Substitutions in a minibinder against a HEPN domain protein

The binder covered a helical surface of the MAE-28990/MAE-18760-like HEPN domain-containing protein from Gammaproteobacteria. Methionines and aromatic rings made much of this surface nonpolar, with charged side chains around them. All complexes described here were computer models, and the binding outcomes were predicted from them, not measured.

Target sequence: MNQEAFLLKVSKALSGCQMVEMELKIYLGMSCDLVRKRLGERLPFNLDASNFENMALERLIHTFKQFNNNAELQKKLVAFKNERNFLAHNAISNCTDRHNGFQEWDALKLDDRLQQLEQVSAELFREIHAESGKFMGYLYFEDAINNS

Starting 66-residue minibinder: GKQQKFEEMKQYLRDMKQFKKDAGPTSKEQIKKIKRFVGAYLLFHIYRQEPSGDEIAELFDLHDAL

In silico complex, binder last:
């Protein structure tokens, strides 16, 4: 695998990781909106999506566990974060390490893991998106159901 | 294939438009959140499926109509 092909594969995998981070932020923002809606005027609740925009993946996952009971998804997210951290560090080292240059056999060792990371990121994105989708009914229909 | 994924994404956008219509009157804040939720999925699809410029424009037109 040449360096350009390797960098493209790294970029796709890391882009998938960024999509998971974005989806976690959406989930947490919607979760906060639902809590606020349920509390009404009885208790001010000032957390919203802006509180999560600058959080790193590790903190986003930790916070997600506070708003979610899907233990299997939570476990997958922790494993995903660990794999992303390992691969990001090792891929960058291979591209920037001293003037021994790019090491094709090290890239080959990471190839399958990078492909897996991208595939896992896509599955996690879909799972989190589905969890967030459950809030759409509560945010838009709950008052209509209660009043009809 | 790639054409199937494009048609699935268009159907998703049409389903979300129907969902918004079924919910009835919605606030500007709620509409913004629907658009962000749907927009994240749209970006995810574009990133993975690499649709053509014409396909991207069609998806954005559907998204703007939400």
């Amino acid at each position: 695998m040449n360096q350009e092909a390797f960098l493209l594969k790294v970029s796709k995998a890391l882009s998938g990781c960024q999509m998971v981070e974005m989806e976690l932020k959406i989930y947490l923002g919607m979760s906060c909106d639902l809590v606020r809606k349920r509390l009404g005027e009885r208790l001010p609740f000032n957390l919203d999506a802006s509180n999560f925009e600058n959080m790193a993946l590790e903190r986003l996952i930790h916070t997600f566990k506070q708003f979610n009971n899907n233990a299997e998804l939570q476990k997958k997210l922790v494993a995903f974060k660990n794999e992303r951290n390992f691969l990001a560090h090792n891929a960058i080292s291979n591209c920037t390490d001293r003037h021994n240059g790019f090491q094709e056999w090290d890239a080959l060792k990471l190839d399958d893991r990078l492909q897996q990371l991208e595939q896992v990121s896509a599955e996690l994105f879909r799972e989190i998106h589905a969890e967030s989708g459950k809030f759409m009914g509560y945010l838009y229909f709950e008052d209509a159901i209660n009043n009809s | 294939g790639k054409q199937q994924k494009f048609e699935e994404m268009k159907q998703y956008l049409r389903d979300m438009k129907q969902f918004k219509k079924d919910a009835g009157p919605t606030s500007k804040e709620q509409i913004k959140k629907i658009k962000r939720f749907v927009g994240a999925y749209l970006l995810f699809h574009i990133y993975r499926q690499e649709p053509s410029g014409d396909e991207i424009a069609e998806l954005f037109d559907l998204h703007d109509a939400l």

The binder's second helix supplied most of the interface, reaching from target Tyr140 to target Ser15 and Glu118. Its first helix lay against target Met136, Tyr140 and Phe141. Each design was made from the running best and compared with it.

1. Methionine went in place of binder Phe37, whose ring on the second helix lay against target His129, Ser132, Gly133 and Met136. The predicted outcome was a large loss of affinity. No reliable binding pose emerged, suggesting that a flexible chain could not replace the broad, flat ring. The starting design remained the running best.

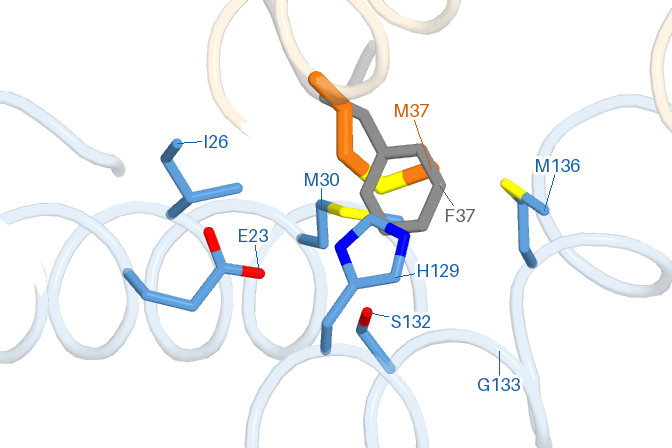
Methionine (orange) in place of binder Phe37 (gray), with target residues including His129, Ser132, Gly133 and Met136 in blue. The close-ups each come from a single predicted structure, whose polar contacts are dashed; only those that persist from model to model count as bonds in the text.

2. This design had methionine in place of Lys20, a first-helix residue with no lasting target contact. Here the substitution raised predicted binding greatly. Met20 rested on target Phe141, as did binder Ile34, although binder Tyr12 and Phe19 lost some contacts. An uncharged side chain probably covered the aromatic ring better than lysine could. Met20 was carried forward.

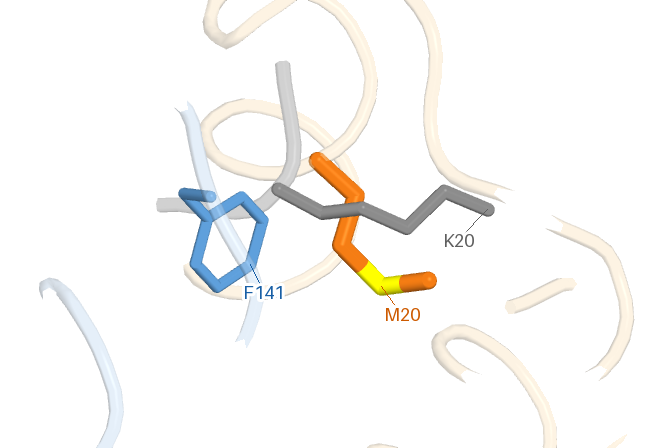
Methionine in place of binder Lys20, with target Phe141.

3. Leucine went in place of both Ala23, which grazed target Phe141 and Glu142, and Phe44, which lay against target Met19, Ala122, Phe125 and Arg126. The pair made predicted binding much weaker and was dropped. The binder could not be placed with confidence. Crowding at position 23 or loss of the ring at 44 could have been responsible.

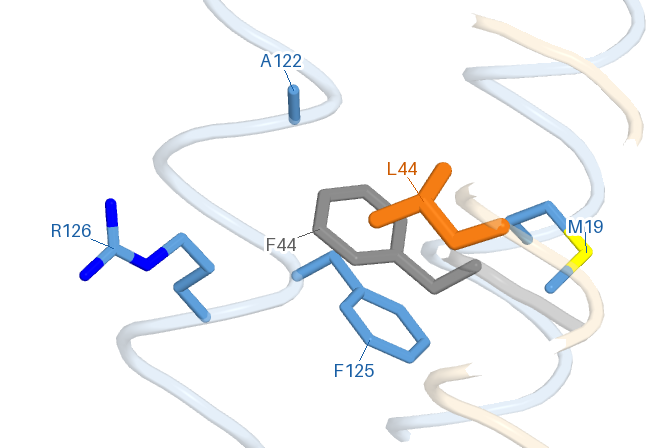
Leucine in place of binder Phe44, with target Met19, Ala122, Phe125 and Arg126.

4. Isoleucine went in place of Pro25, which sat in the loop between the first two helices without consistently touching the target. Applied to the running best, the substitution favored binding in the model. Ile25 met target Tyr140, and binder Met16 and Ile34 reached target Met136. The gain plausibly came from extending nonpolar cover over this patch. Ile25 was kept.

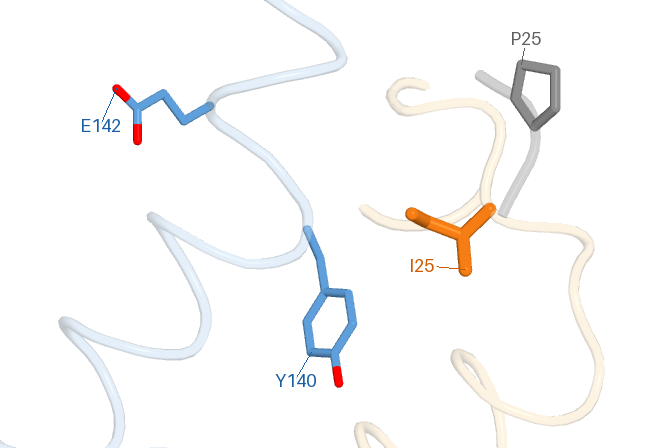
Isoleucine in place of binder Pro25, with target Tyr140 and Glu142.

5. Two loop positions changed: glutamate in place of Ile25, which touched target Tyr140, and leucine in place of Glu50, which formed a salt bridge with target Lys12. The prediction was a large loss of affinity. Neither new residue held a target contact, and neither was kept. A carboxylate may have suited the aromatic patch poorly, though this design did not separate the two effects.

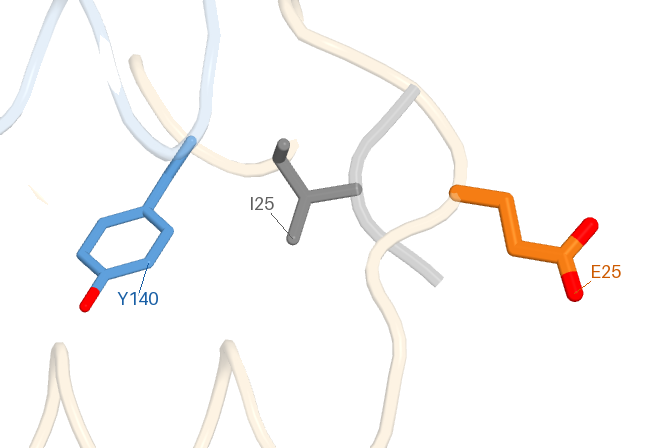
Glutamate in place of binder Ile25, with target Tyr140.

6. The design carried alanine in place of first-helix Phe19, which touched target Phe141, and aspartate in place of second-helix Gln30, which touched target Tyr140. Here the pair raised predicted binding. Both smaller residues retained their partners, and binder Ile25 also reached target Phe141. The loop may have settled differently against the rings, but neither substitution could be credited alone. Both joined the running best.

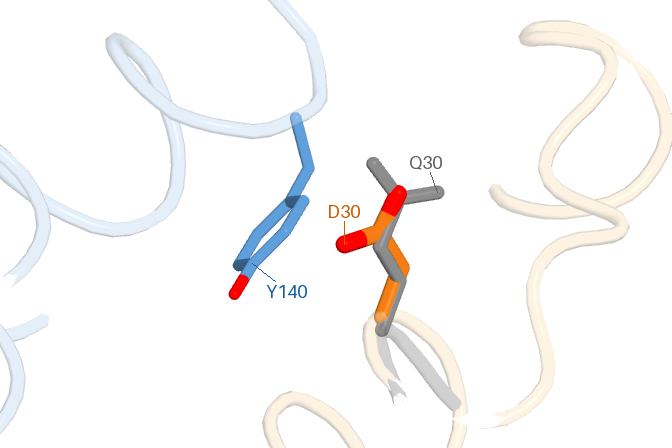
Aspartate in place of binder Gln30, with target Tyr140.

7. Phenylalanine went in place of Lys33, which formed a salt bridge with target Asp33 near target Arg36, and proline in place of Leu43, which touched target Met22. Together they made computed binding far weaker and were discarded. Modeling gave no dependable complex. Proline probably disturbed the second helix, and phenylalanine could not supply the charge pairing.

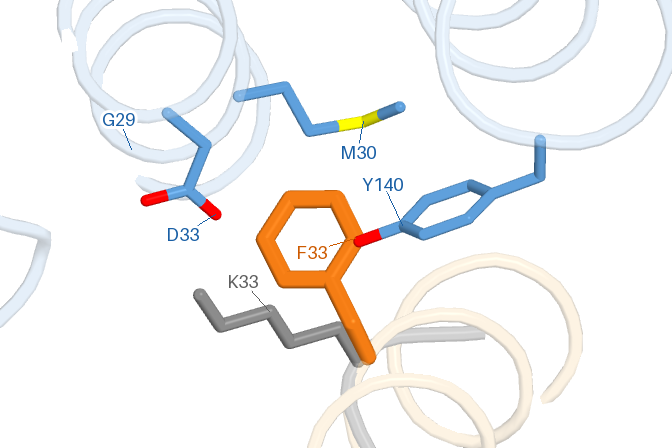
Phenylalanine in place of binder Lys33, with target Gly29, Met30, Asp33 and Tyr140.

8. This design had tryptophan in place of Ile25, which lay on target Tyr140 and Phe141, and tyrosine in place of Leu43, beside target Met22. Applied to the running best, the pair strongly disfavored predicted binding. The binder's position became uncertain, perhaps because one or both rings were too bulky for their sites. Ile25 and Leu43 stayed.

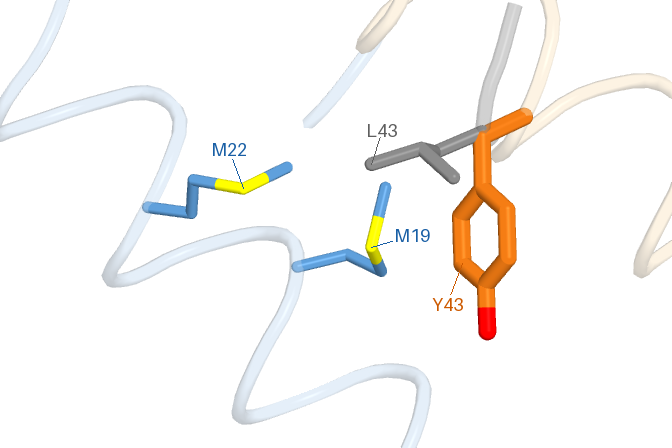
Tyrosine in place of binder Leu43, with target Met19 and Met22.

9. Isoleucine went in place of Phe37, which touched target Met30, His129, Ser132, Gly133 and Met136, and lysine in place of Tyr47. The tyrosine had covered target Lys12, Ser15, Gly16 and Met19, with backbone hydrogen bonding to that lysine. The predicted outcome was a large loss of affinity, and the design was set aside. No convincing pose remained. Both lost rings had lain over a target glycine, where a broad side chain probably filled the space best.

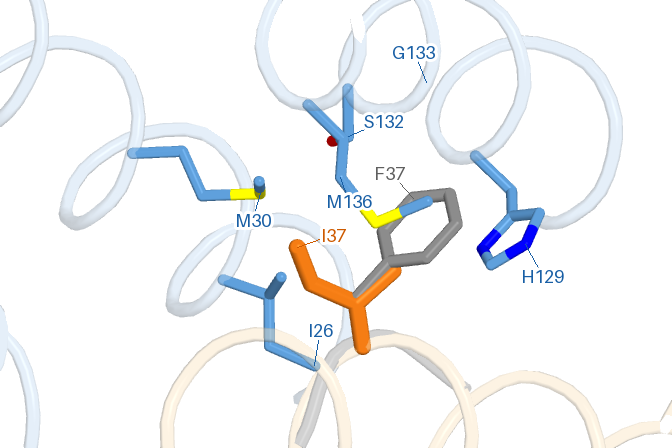
Isoleucine in place of binder Phe37, laid onto the earlier design's pose, with target Met30, His129, Gly133 and Met136.

10. Glutamine went in place of Glu50, the loop residue paired with target Lys12. Here the substitution kept predicted binding about steady. Gln50 made no persistent target contact, so the salt bridge seemed to contribute little, as is common for charge pairs exposed to water. The running best kept Glu50.

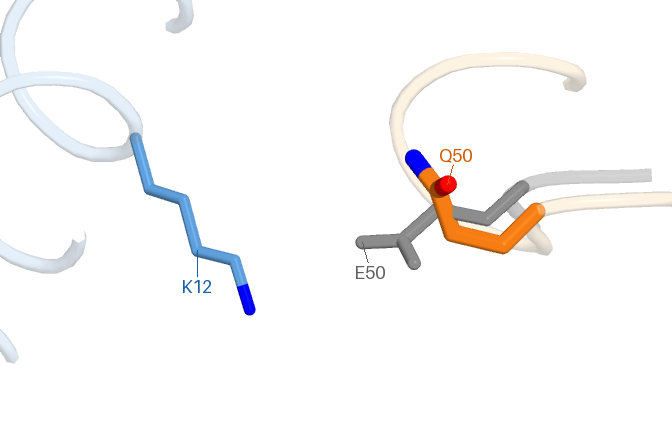
Glutamine in place of binder Glu50, with target Lys12.

11. The second helix received glutamate in place of Tyr41, which leaned on target His129, and tryptophan in place of Tyr47, which covered target Lys12, Ser15, Gly16 and Met19. The pair made predicted binding stronger. Glu41 formed a salt bridge with target Arg126 and a hydrogen bond with target His129. Trp47 retained the backbone hydrogen bonding with target Lys12 and traded target Met19 for Glu118 and Ala122. Either the polar contacts or the wider ring could have helped, and both substitutions were carried forward.

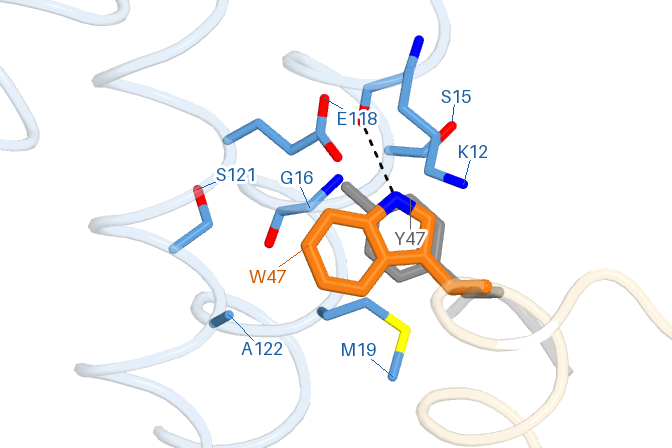
Tryptophan in place of binder Tyr47, with target Lys12, Ser15, Gly16, Met19, Glu118 and Ala122.

12. Leucine went in place of Lys33, the salt-bridge partner of target Asp33. Applied to the running best, it disfavored modeled binding. Leu33 touched target Asp33 and Tyr140, while binder Asp30 came near the like charge of target Asp33 and paired with target Lys37. The binder lysine's attraction to the aspartate apparently outweighed any repulsion from target Arg36. Lys33 stayed.

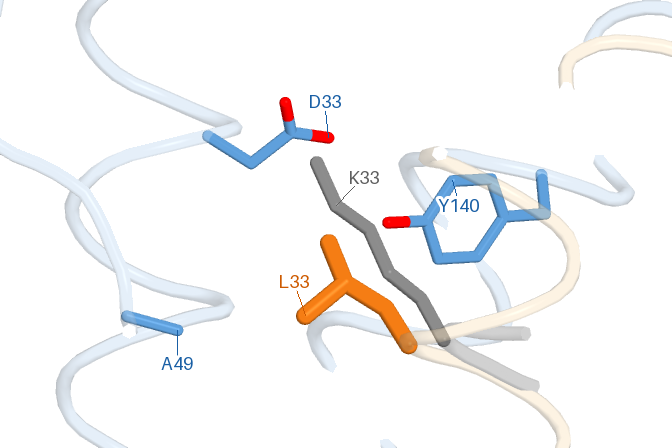
Leucine in place of binder Lys33, with target Asp33, Ala49 and Tyr140.

13. This design had histidine in place of Glu41, which bonded with target Arg126 and His129. The prediction was essentially no change in affinity. His41 only brushed target Phe125 and His129, and binder Arg48 sat near the like charge of target Arg126. The glutamate's polar contacts therefore seemed dispensable. The running best was unchanged.

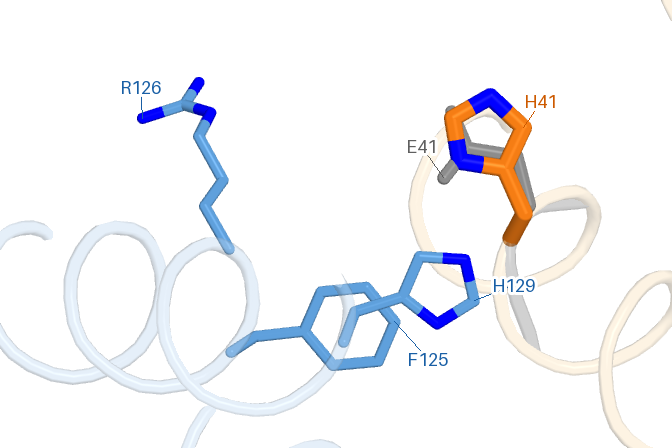
Histidine in place of binder Glu41, with target Phe125, Arg126 and His129.

14. Valine went in place of second-helix Ile34, which rested on target Met136 and Tyr140. The substitution made predicted binding scarcely different. Val34 kept only target Tyr140, which binder Lys33 now also touched. A slightly shorter branched side chain appeared sufficient, but Ile34 was retained.

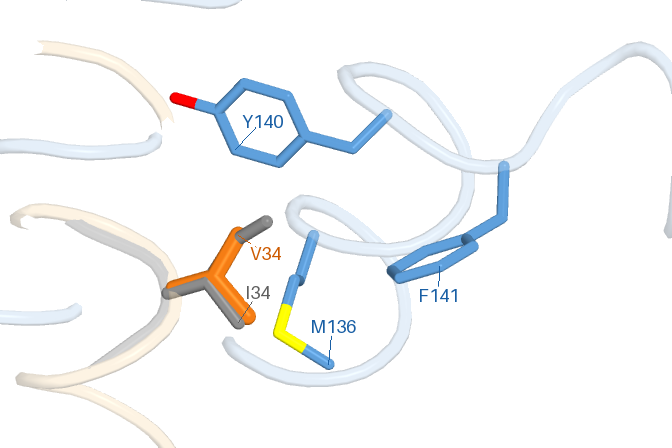
Valine in place of binder Ile34, with target Met136, Tyr140 and Phe141.

15. Glutamine went in place of both Arg48, which touched target Ala122, and Glu55, a third-helix residue with no regular target partner. Applied to the running best, the pair was about neutral for predicted binding. Neither glutamine engaged the target, suggesting that the two charges and the arginine's contact mattered little. Neither was adopted.

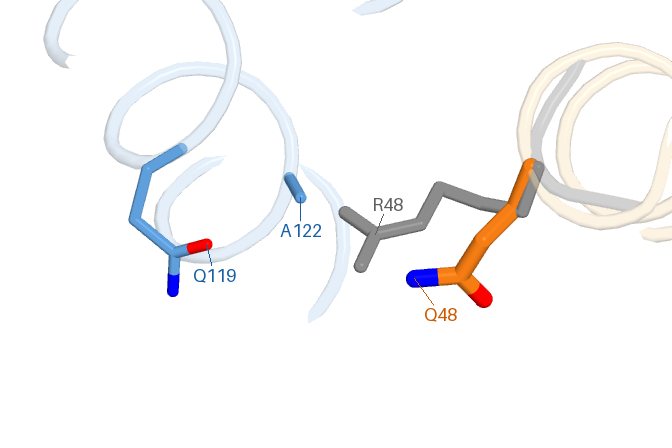
Glutamine in place of binder Arg48, with target Gln119 and Ala122.

16. Lysine went in place of binder Arg36, which lay on target Ile26 and formed a salt bridge with target Glu53. The predicted outcome was no appreciable change in affinity. Lys36 kept the packing but lost the bridge, which was probably of little net value. The running best retained arginine.

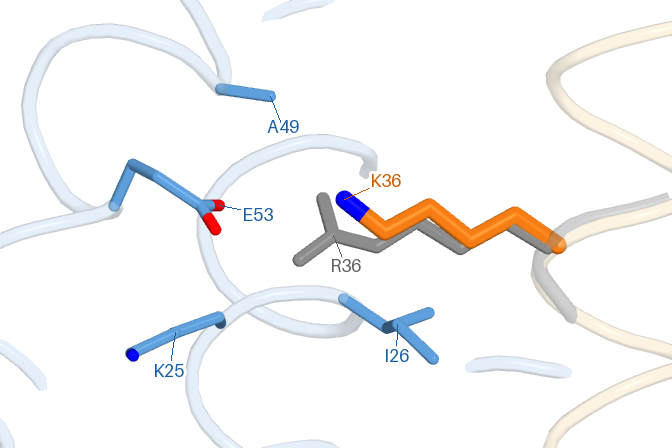
Lysine in place of binder Arg36, with target Lys25, Ile26, Ala49 and Glu53.

17. The design carried leucine in place of Glu41, the partner of target Arg126 and His129. Here the substitution kept computed binding roughly level and was not carried forward. Leu41 rested on target His129 without either polar bond. Tolerance of both histidine and leucine pointed toward Trp47 as the source of the gain in design 11, although tryptophan was never tested alone.

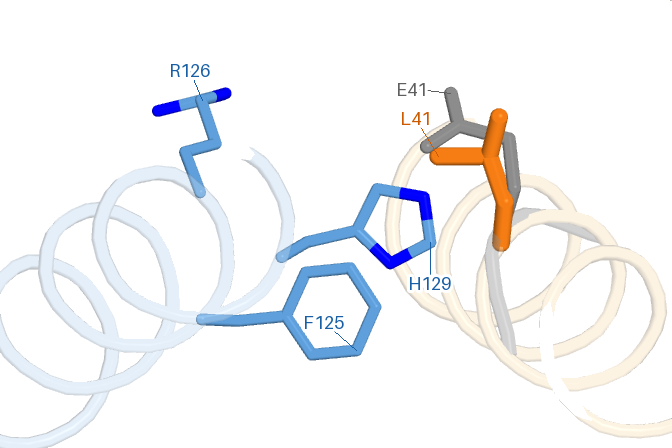
Leucine in place of binder Glu41, with target Phe125, Arg126 and His129.

18. Tryptophan went in place of first-helix Met16, which touched target Phe141, and tyrosine in place of Lys33, which paired with target Asp33. Together they made predicted binding weaker and were dropped. Trp16 reached target Met136 and Phe141, but binder Met20 lost its contact with the latter. Tyr33 touched target Asp33 without a salt bridge. As in design 12, the missing charge was a likely cause, though Trp16 may have contributed.

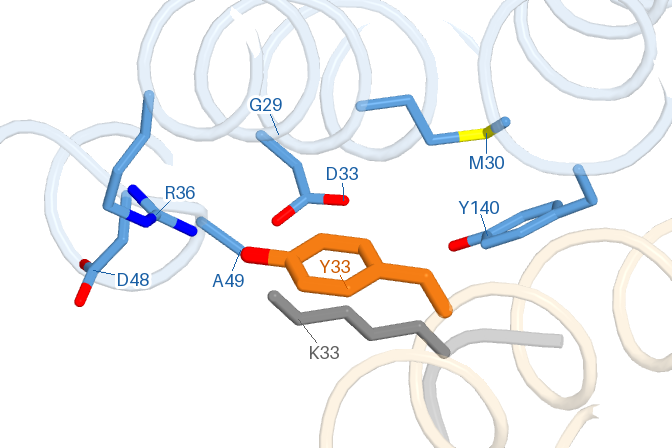
Tyrosine in place of binder Lys33, with target Met30, Asp33, Arg36 and Tyr140.

19. Alanine went in place of binder Arg36, which contacted target Ile26 and Glu53, and lysine in place of Leu43, which lay on target Met19 and Met22. Applied to the running best, the pair was about neutral for modeled binding. Ala36 hardly reached target Ile26, while Lys43 kept both methionine contacts, presumably through the hydrocarbon part of its side chain. Neither was kept.

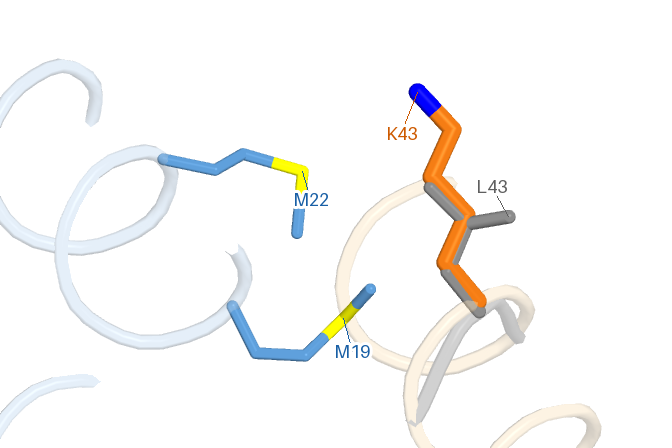
Lysine in place of binder Leu43, with target Met19 and Met22.

Design 11 was the best overall, with a confidently modeled interface and predicted binding far stronger than at the start. It carried Ala19, Met20, Ile25, Asp30, Glu41 and Trp47.

Final sequence: GKQQKFEEMKQYLRDMKQAMKDAGITSKEDIKKIKRFVGAELLFHIWRQEPSGDEIAELFDLHDAL

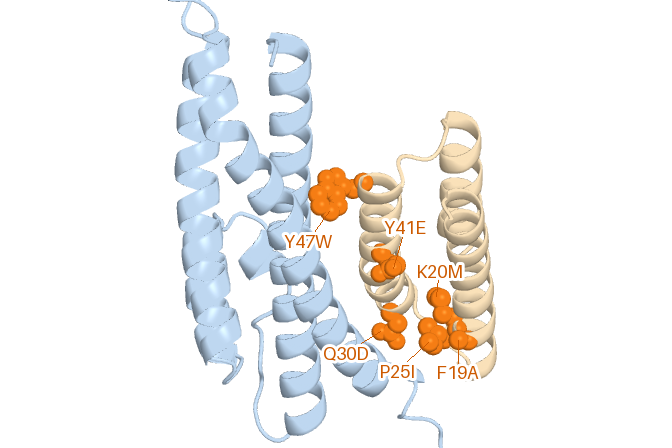
The whole final complex, with the target in pale blue, the binder in pale orange and side chains that differ from the start as orange spheres.

Against this target, the predictions favored a helix bearing a row of aromatic side chains: binder Phe37 over target Gly133 and Met136, Phe44 against target Ala122 and Phe125, and Trp47 across target Gly16 and Glu118. The evidence was firmest for Phe37, the only one of these positions changed alone. They also favored medium-sized nonpolar residues, binder Met20 and Ile25, at the patch formed by target Tyr140 and Phe141, and a positive charge, binder Lys33, opposite target Asp33.

The salt bridges from binder positions 36, 41 and 50 appeared optional, while position 34 accepted valine and position 43 accepted lysine in a paired substitution. The predictions argued against removing the ring at binder position 37 or the charge at 33. Less certainly, because these came in pairs, they disfavored leucine at 23, 44 or 50, glutamate or tryptophan at 25, proline or tyrosine at 43, and lysine at 47.